The target is translation initiation factor 1A from Archaea, a small protein that helps the ribosome begin protein synthesis.

Target sequence: MSPDKTEDEDKDVNVDQDQFNEEEESLGRVILPNKKKGEMFGIVEKMEGASRLSVMCEDGYTRNARIPGRMRKRMWIREKDLVIVKPWEFQPEKADVVYRYTKTQASYLSRNHMLPEVIDIFK

Starting binder, a nanobody: QVQLVESGGGLVQPGRSLRLSCAASGYSISGYLPAWYRQAPGKQRELVASITDGGITNYADSVKGRFTISRDNGKNTVYLQMNSLKPEDTAVYYCNVGANKYWGQGTQVTVSS

The predicted pose of the binder on its target:
Amino acid sequence: MSPDKTEDEDKDVNVDQDQFNEEEESLGRVILPNKKKGEMFGIVEKMEGASRLSVMCEDGYTRNARIPGRMRKRMWIREKDLVIVKPWEFQPEKADVVYRYTKTQASYLSRNHMLPEVIDIFK
Amino acid sequence: QVQLVESGGGLVQPGRSLRLSCAASGYSISGYLPAWYRQAPGKQRELVASITDGGITNYADSVKGRFTISRDNGKNTVYLQMNSLKPEDTAVYYCNVGANKYWGQGTQVTVSS
Repeated sequence: MSPDKTEDEDKDVNVDQDQFNEEEESLGRVILPNKKKGEMFGIVEKMEGASRLSVMCEDGYTRNARIPGRMRKRMWIREKDLVIVKPWEFQPEKADVVYRYTKTQASYLSRNHMLPEVIDIFK
Repeated sequence: QVQLVESGGGLVQPGRSLRLSCAASGYSISGYLPAWYRQAPGKQRELVASITDGGITNYADSVKGRFTISRDNGKNTVYLQMNSLKPEDTAVYYCNVGANKYWGQGTQVTVSS
């Protein structure tokens, strides 16, 4: 039997509902770029249209990044936001946006020295 | 062949100003992240300032409000305006483009009475 006798109607469905606010409430739970998959940090420079933006990436190169439709519908990405991008394999001057950090998350990464210094505009 | 040539260093009294230039050749700096680093004797090289292609700037806390980085893509040149210089600004200043990819040879800045 599971370790918790709370398997019955525990009215607290907090675990599932907390997902809806995870980015805004979970200051200590930040994801990092998966470098083995080619992901890296970037700073949004400007919006190039509804689904595109220019990103200054941590490797010092500006890429034209695509915003996935699910992100565009759910959140605003703005100039100076910290993002994770994944460059395209055969067109590395282009990328996909993987994740957008909140200002609080970006500040957390900055204070803990987890950002490449050259792009750390949050200190 | 990519070359970065710094100029504008020198000996100055505290409180004065210098303007460093970094002229790039062999490629365009457009689309890249120029930065200035400095290294004082016995210390590690540290970031001073960087500027994105879109004009977003980043400064070390020790120079904020005193130093200004700028770029002129038409002249393929990056600048560092250094005002209110202090003895602790004494260092060799290096131009960098591409987040450690291309480096200049450095220019000495000495701030002394």

The site spans target strand residues Ile43 to Glu45, Met56, Gly60 to Thr62 and Lys80, nearby loops, and a partly helical stretch from Glu117 to Lys123. Numbering is sequential along each chain rather than by an antibody scheme. All structures and outcomes here are computed predictions, with no affinity measurements behind them.

## Mutant 1: position 52

Glycine in place of binder Thr52 is predicted to be severely damaging. This CDR2 threonine hydrogen-bonds to target Glu45 and rests against Glu45 and Met56. Glycine has no side chain for either job, which may be why the mutant cannot be placed reliably on the target.

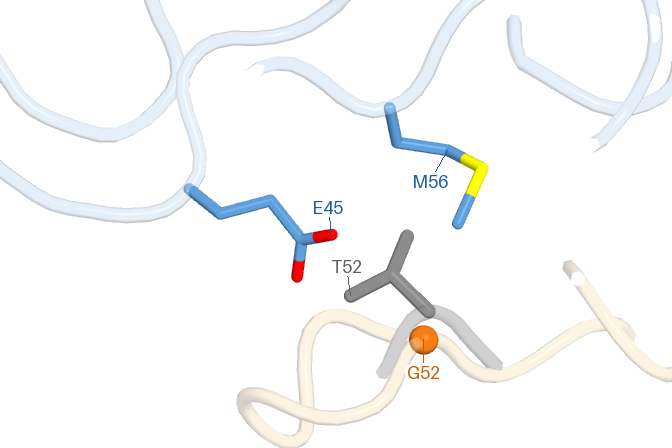
Glycine in place of Thr52, overlaid on the earlier pose, with the old side chain gray, the new residue orange, and target Glu45 and Met56 blue. These views use one predicted model apiece and draw its polar contacts as dashes; a bond that most other predictions lack is treated as absent in the text.

## Mutant 2: position 31

With lysine in place of binder Gly31, predicted binding is stronger, and this becomes the best design so far. The CDR1 residue keeps its backbone-to-backbone hydrogen bond with target Thr62 and now also lies against Tyr61. Packing lysine's long chain there plausibly outweighs a hydrogen bond lost between binder Ser50 and the backbone of target Val118.

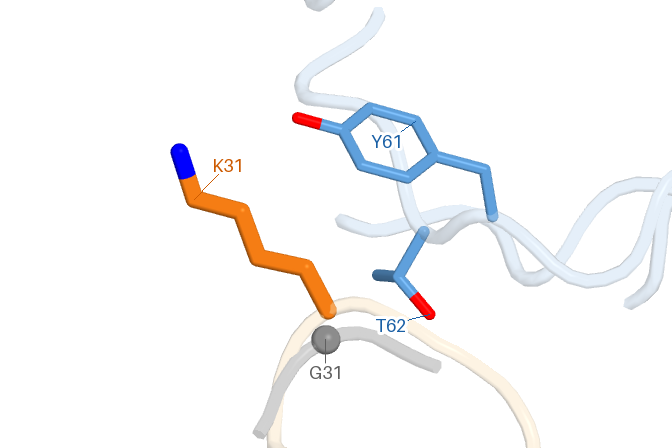
Lysine in place of Gly31, with target Tyr61 and Thr62.

## Mutant 3: positions 31 and 99

Arginine in place of binder Lys31, together with tyrosine in place of Ala99, makes predicted binding much weaker. Arginine reproduces lysine's contacts. In CDR3, alanine touches target Asp59 and Val118, whereas tyrosine keeps only Val118, and binder Leu33 loses its own contact with that valine. The ring may crowd this patch, but the two changes cannot be judged separately.

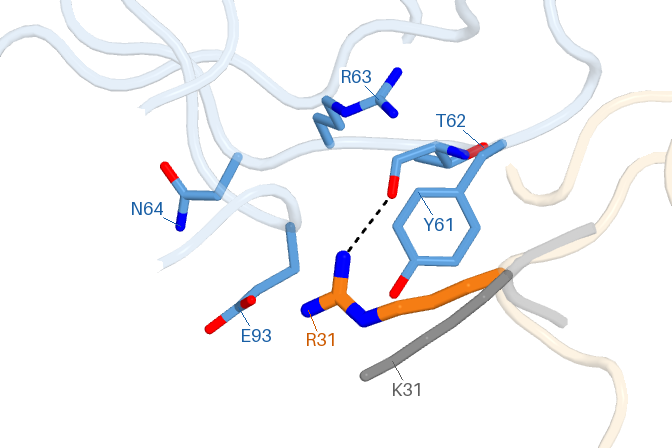
Arginine in place of Lys31, near target Tyr61, Thr62 and Arg63.

## Mutant 4: positions 30 and 98

Threonine in place of binder Ser30 and methionine in place of Gly98 are predicted to be highly damaging together. Ser30 in CDR1 has no stable partner, while Gly98 in CDR3 just grazes target Asp59 and Gly60. Methionine may lack room, although without a dependable model of the complex the cause stays open.

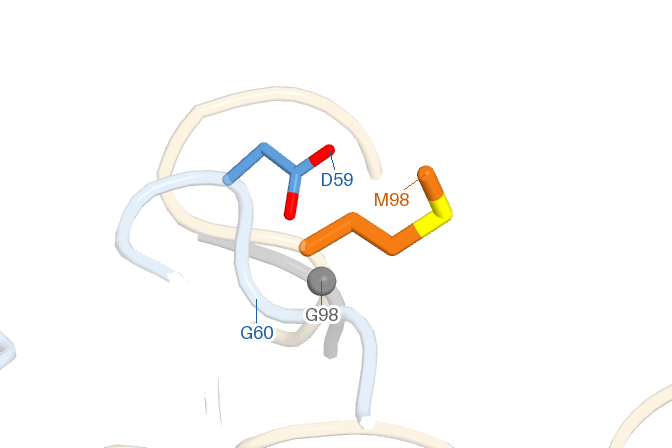
Methionine in place of Gly98, with target Asp59 and Gly60.

## Mutant 5: position 52

Predicted binding is weaker with tyrosine in place of binder Thr52. The ring reaches target Ile43, Glu45, Met56 and Ile121, and the residue hydrogen-bonds to the Val118 backbone. However, target Glu45 loses its bonds from binder Thr52 and Gly54, and binder Leu33 no longer packs against target Gly60. New links from binder Asp53, a backbone hydrogen bond to target Glu45 and a salt bridge to Lys46, apparently do not compensate. Reaching more of the target need not mean fitting it better.

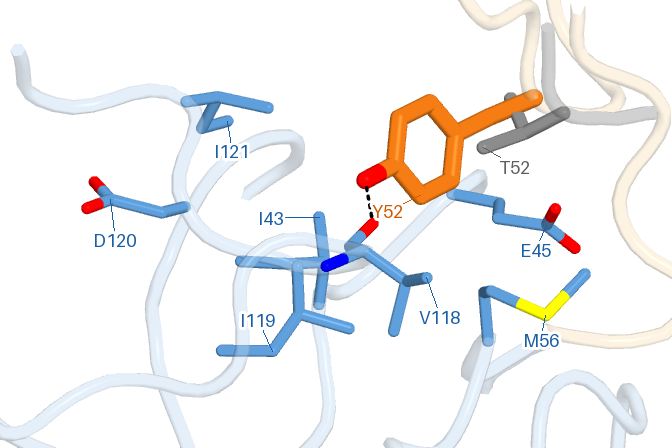
Tyrosine in place of Thr52, among target Ile43, Glu45, Met56, Val118 and Ile121.

## Mutant 6: position 56

Leucine in place of binder Ile56 is predicted to be very damaging. In CDR2, isoleucine lies against target Lys80 and Ile121, while leucine retains only Lys80. Since the two side chains are isomers, shape seems to matter here as well as hydrophobicity.

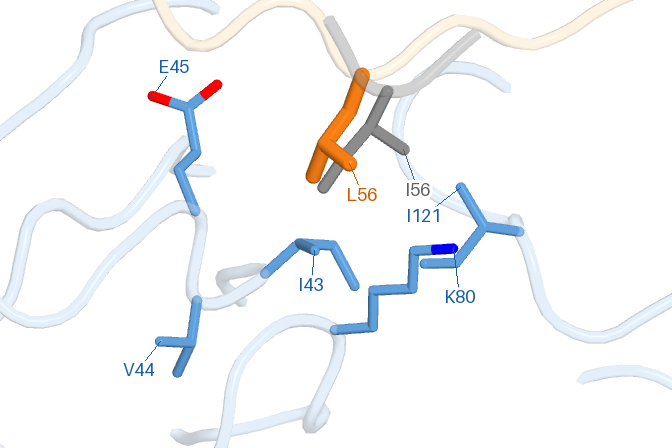
Leucine in place of Ile56, near target Glu45, Lys80 and Ile121.

## Mutant 7: position 30

Asparagine in place of binder Ser30 is predicted to be tolerated, with essentially no difference. Neither polar side chain engages the target consistently, which fits the neutral result. The best design so far keeps serine.

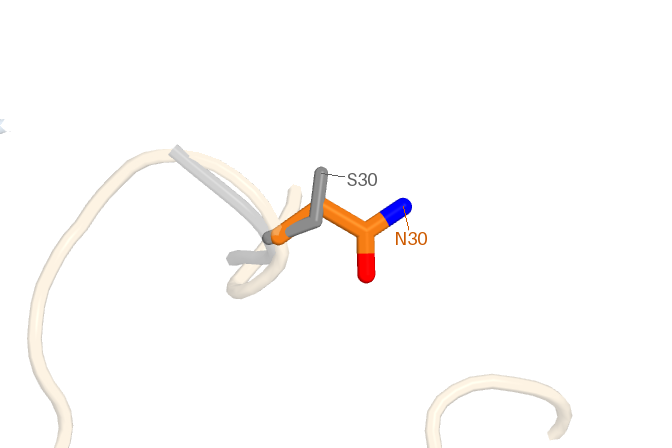
Asparagine in place of Ser30, with no target residue near enough to show.

## Mutant 8: position 32

Arginine in place of binder Tyr32 is predicted to be advantageous, and it is carried forward with Lys31. Both side chains rest on target Tyr61, an aromatic partner that can suit arginine's flat, positive end. The hydrogen bond from binder Ser50 to the backbone of target Val118 also returns, so part of the benefit may arise outside CDR1.

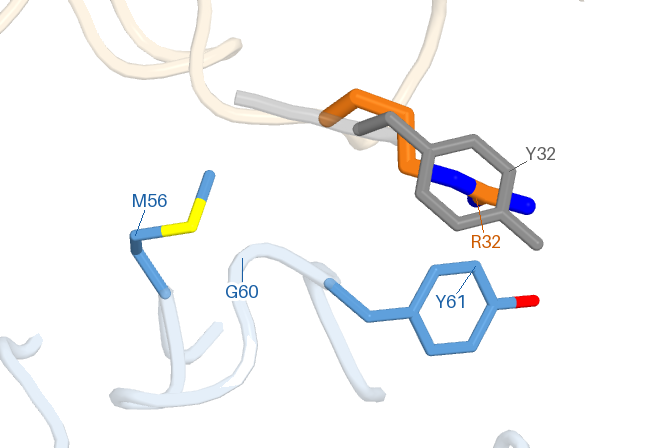
Arginine in place of Tyr32, with target Met56, Gly60 and Tyr61.

## Mutant 9: positions 54 and 56

With serine in place of binder Gly54 and tyrosine in place of Ile56, predicted binding is stronger, and both join the best design so far. Serine preserves the backbone hydrogen bond to target Glu45 and adds packing and a side-chain bond, its hydroxyl being a natural donor to a carboxylate. Tyrosine holds target Lys80 and Ile121 but gives up a contact that isoleucine makes with Glu45 in the preceding best design.

Nearby, binder Asn58 gains packing against target Asp120, binder Thr52 stops packing against target Glu45, and binder Asp53 comes close to that glutamate's like charge. The credit belongs to the pair, since neither change is made alone.

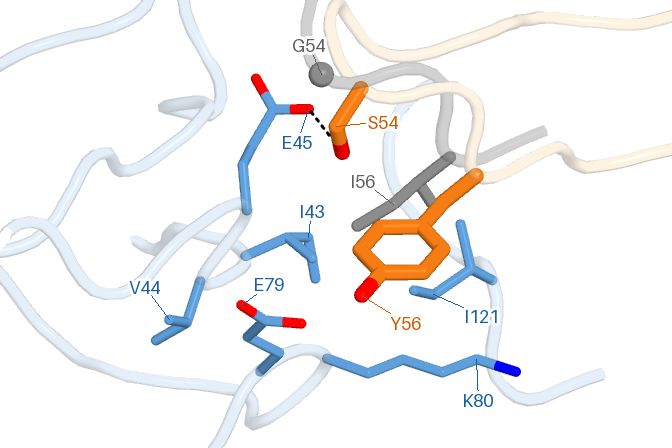
Serine in place of Gly54 and tyrosine in place of Ile56, near target Glu45, Lys80 and Ile121.

## Mutant 10: position 56

Glycine in place of binder Tyr56 leaves predicted binding far weaker. Packing against target Lys80 and Ile121 disappears, and binder Asn58 also loses touch with that isoleucine. The like-charge approach of binder Asp53 to target Glu45 is relieved, but covering this patch appears to matter more.

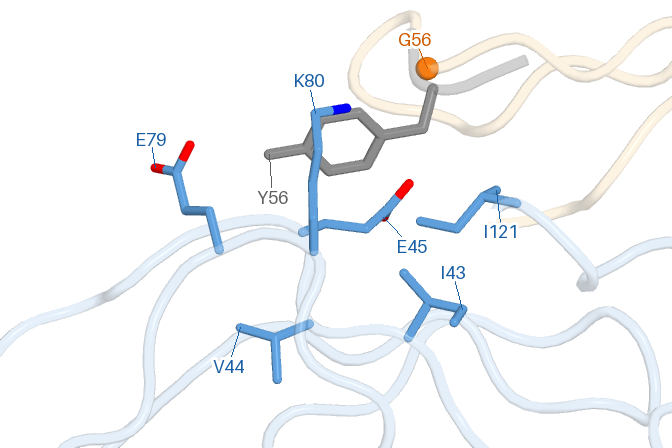
Glycine in place of Tyr56, near target Glu45, Lys80 and Ile121.

## Mutant 11: position 52

Lysine in place of binder Thr52 is predicted to be severely damaging. Threonine bonds to target Glu45 and touches Met56, while the lysine mutant yields no trustworthy bound arrangement. Its charge complements glutamate, but its length probably fits poorly where a short polar group sits.

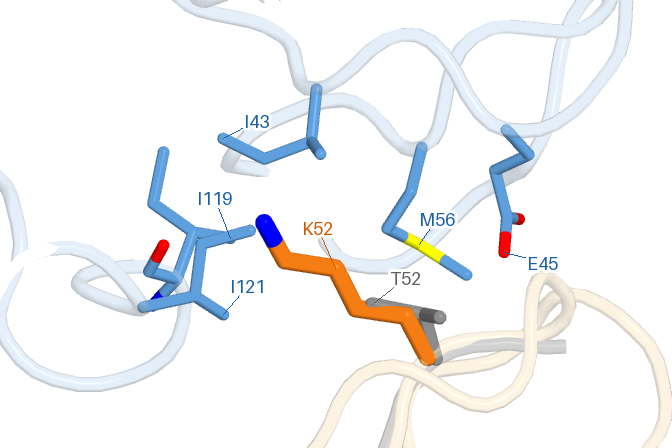
Lysine in place of Thr52, overlaid on the earlier pose near target Ile43, Glu45 and Met56.

## Mutant 12: positions 32 and 57

Predicted binding is much weaker with tryptophan in place of binder Arg32 and leucine in place of Thr57. Beforehand, arginine lies against target Tyr61, and the CDR2 threonine only brushes target Ile121. Both replacements add hydrophobic bulk, but the modelled complex is too uncertain to show which causes trouble.

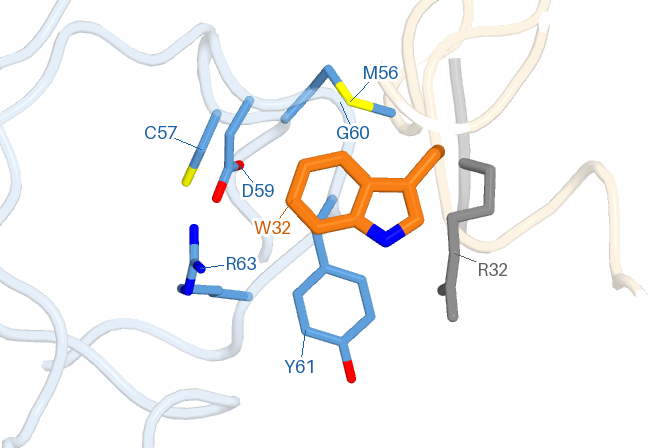
Tryptophan in place of Arg32, overlaid on the earlier pose near target Asp59, Gly60 and Tyr61.

## Mutant 13: positions 53 and 99

Phenylalanine in place of binder Asp53, combined with valine in place of Ala99, is predicted to be very damaging. Position 53 keeps its backbone bond to target Glu45 and sheds the like charge, while position 99 still touches target Asp59. Binder Arg32 and Ser54 even gain hydrogen bonds, to target Tyr61 and the Glu45 backbone respectively, although binder Asn58 loses one to target Lys123. These contacts do not readily explain so large a setback.

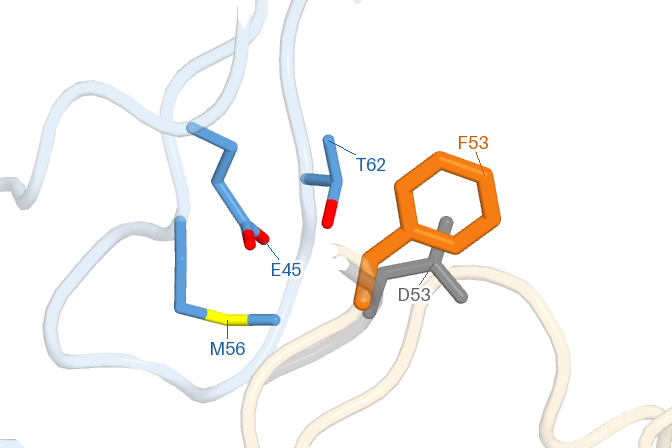
Phenylalanine in place of Asp53, with target Glu45, Met56 and Thr62.

## Mutant 14: position 33

Tyrosine in place of binder Leu33 makes predicted binding far weaker. This CDR1 leucine nestles against target Met56, Gly60 and Val118. Tyrosine keeps the backbone bond to Gly60 and reaches target Cys57 and Tyr61, but it leaves Val118, and the nanobody shifts.

Binder Lys31 loses packing and a hydrogen bond at target Thr62. In the binder's framework, Leu47 parts from target Glu117, which instead meets binder Tyr37 and Arg45. The larger ring seems to displace the whole interface.

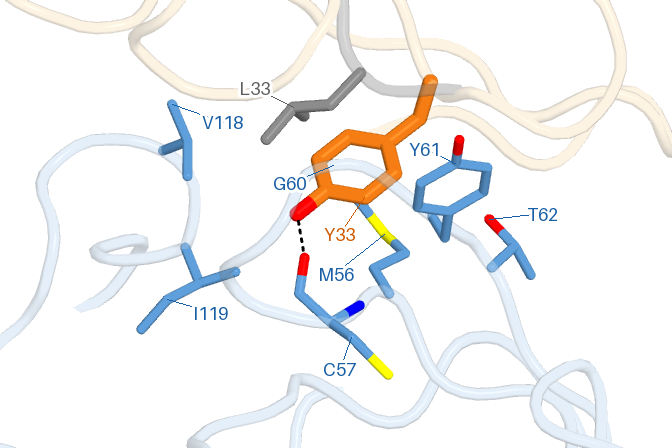
Tyrosine in place of Leu33, among target Met56, Cys57, Gly60, Tyr61 and Val118.

## Mutant 15: position 56

Aspartate in place of binder Tyr56 is predicted to be highly damaging. Tyrosine spans target Lys80 and Ile121, whereas no convincing complex emerges with aspartate. A short carboxylate could in principle pair with the lysine, but it is probably a poor cover for the nonpolar isoleucine.

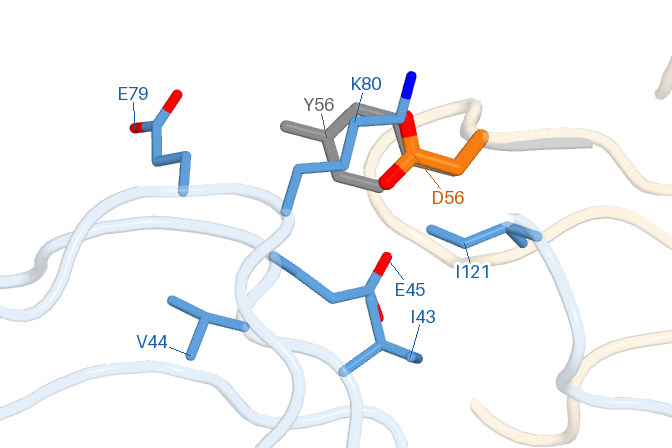
Aspartate in place of Tyr56, overlaid on the earlier pose near target Glu45, Glu79, Lys80 and Ile121.

## Mutant 16: position 55

With aspartate in place of binder Gly55, predicted binding is weaker. Glycine makes only glancing contact with target Glu45, and aspartate has no lasting partner, so the contacts say little. The CDR2 loop may need glycine's backbone freedom, or extra negative charge may be unwelcome in this region.

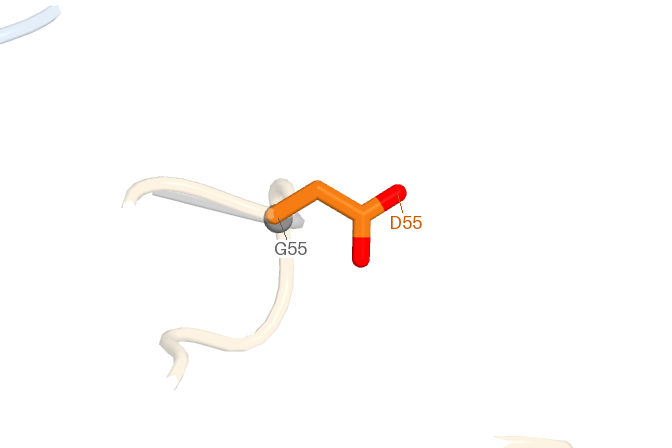
Aspartate in place of Gly55, with no target residue near enough to show.

## What this target wants

The best design overall is mutant 9, carrying Lys31, Arg32, Ser54 and Tyr56. Its interface is modelled with confidence, and its predicted binding is much stronger than that of the starting nanobody.

Final sequence: QVQLVESGGGLVQPGRSLRLSCAASGYSISKRLPAWYRQAPGKQRELVASITDSGYTNYADSVKGRFTISRDNGKNTVYLQMNSLKPEDTAVYYCNVGANKYWGQGTQVTVSS

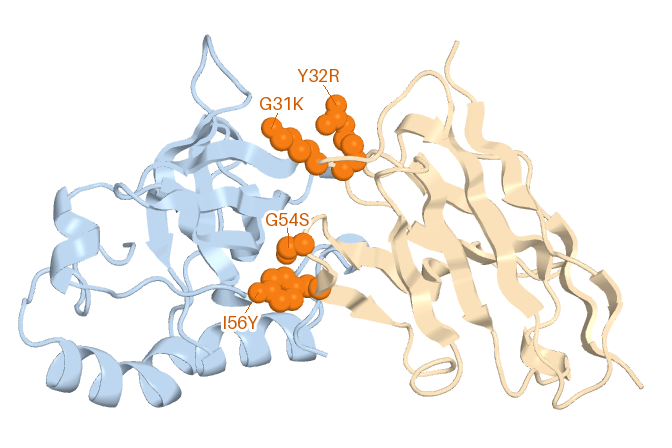
The final complex, with the target pale blue, the binder pale orange, and side chains that differ from the start as orange spheres.

In CDR1, the predictions favor backbone pairing with target Gly60 and Thr62, supported by lysine at binder position 31, arginine at 32 against target Tyr61, and leucine at 33 against target Met56 and Val118. In CDR2, they favor the small hydroxyl side chains of binder Thr52 and Ser54 around target Glu45, glycine at 55, and a side chain at 56, such as tyrosine, that covers both target Lys80 and Ile121. Binder Leu47, Ser50, Asn58 and Tyr59 hold the target's stretch from Glu117 to Lys123.

The predictions argue against removing or lengthening the side chain at binder position 52, putting tyrosine at 33, adding an acid at 55 or 56, or uncovering target Ile121. Small residues also look safest at binder positions 98 and 99, although that evidence comes only from paired changes. Overall, they favor side chains that fit the existing arrangement over those that merely offer more bulk or an opposite charge.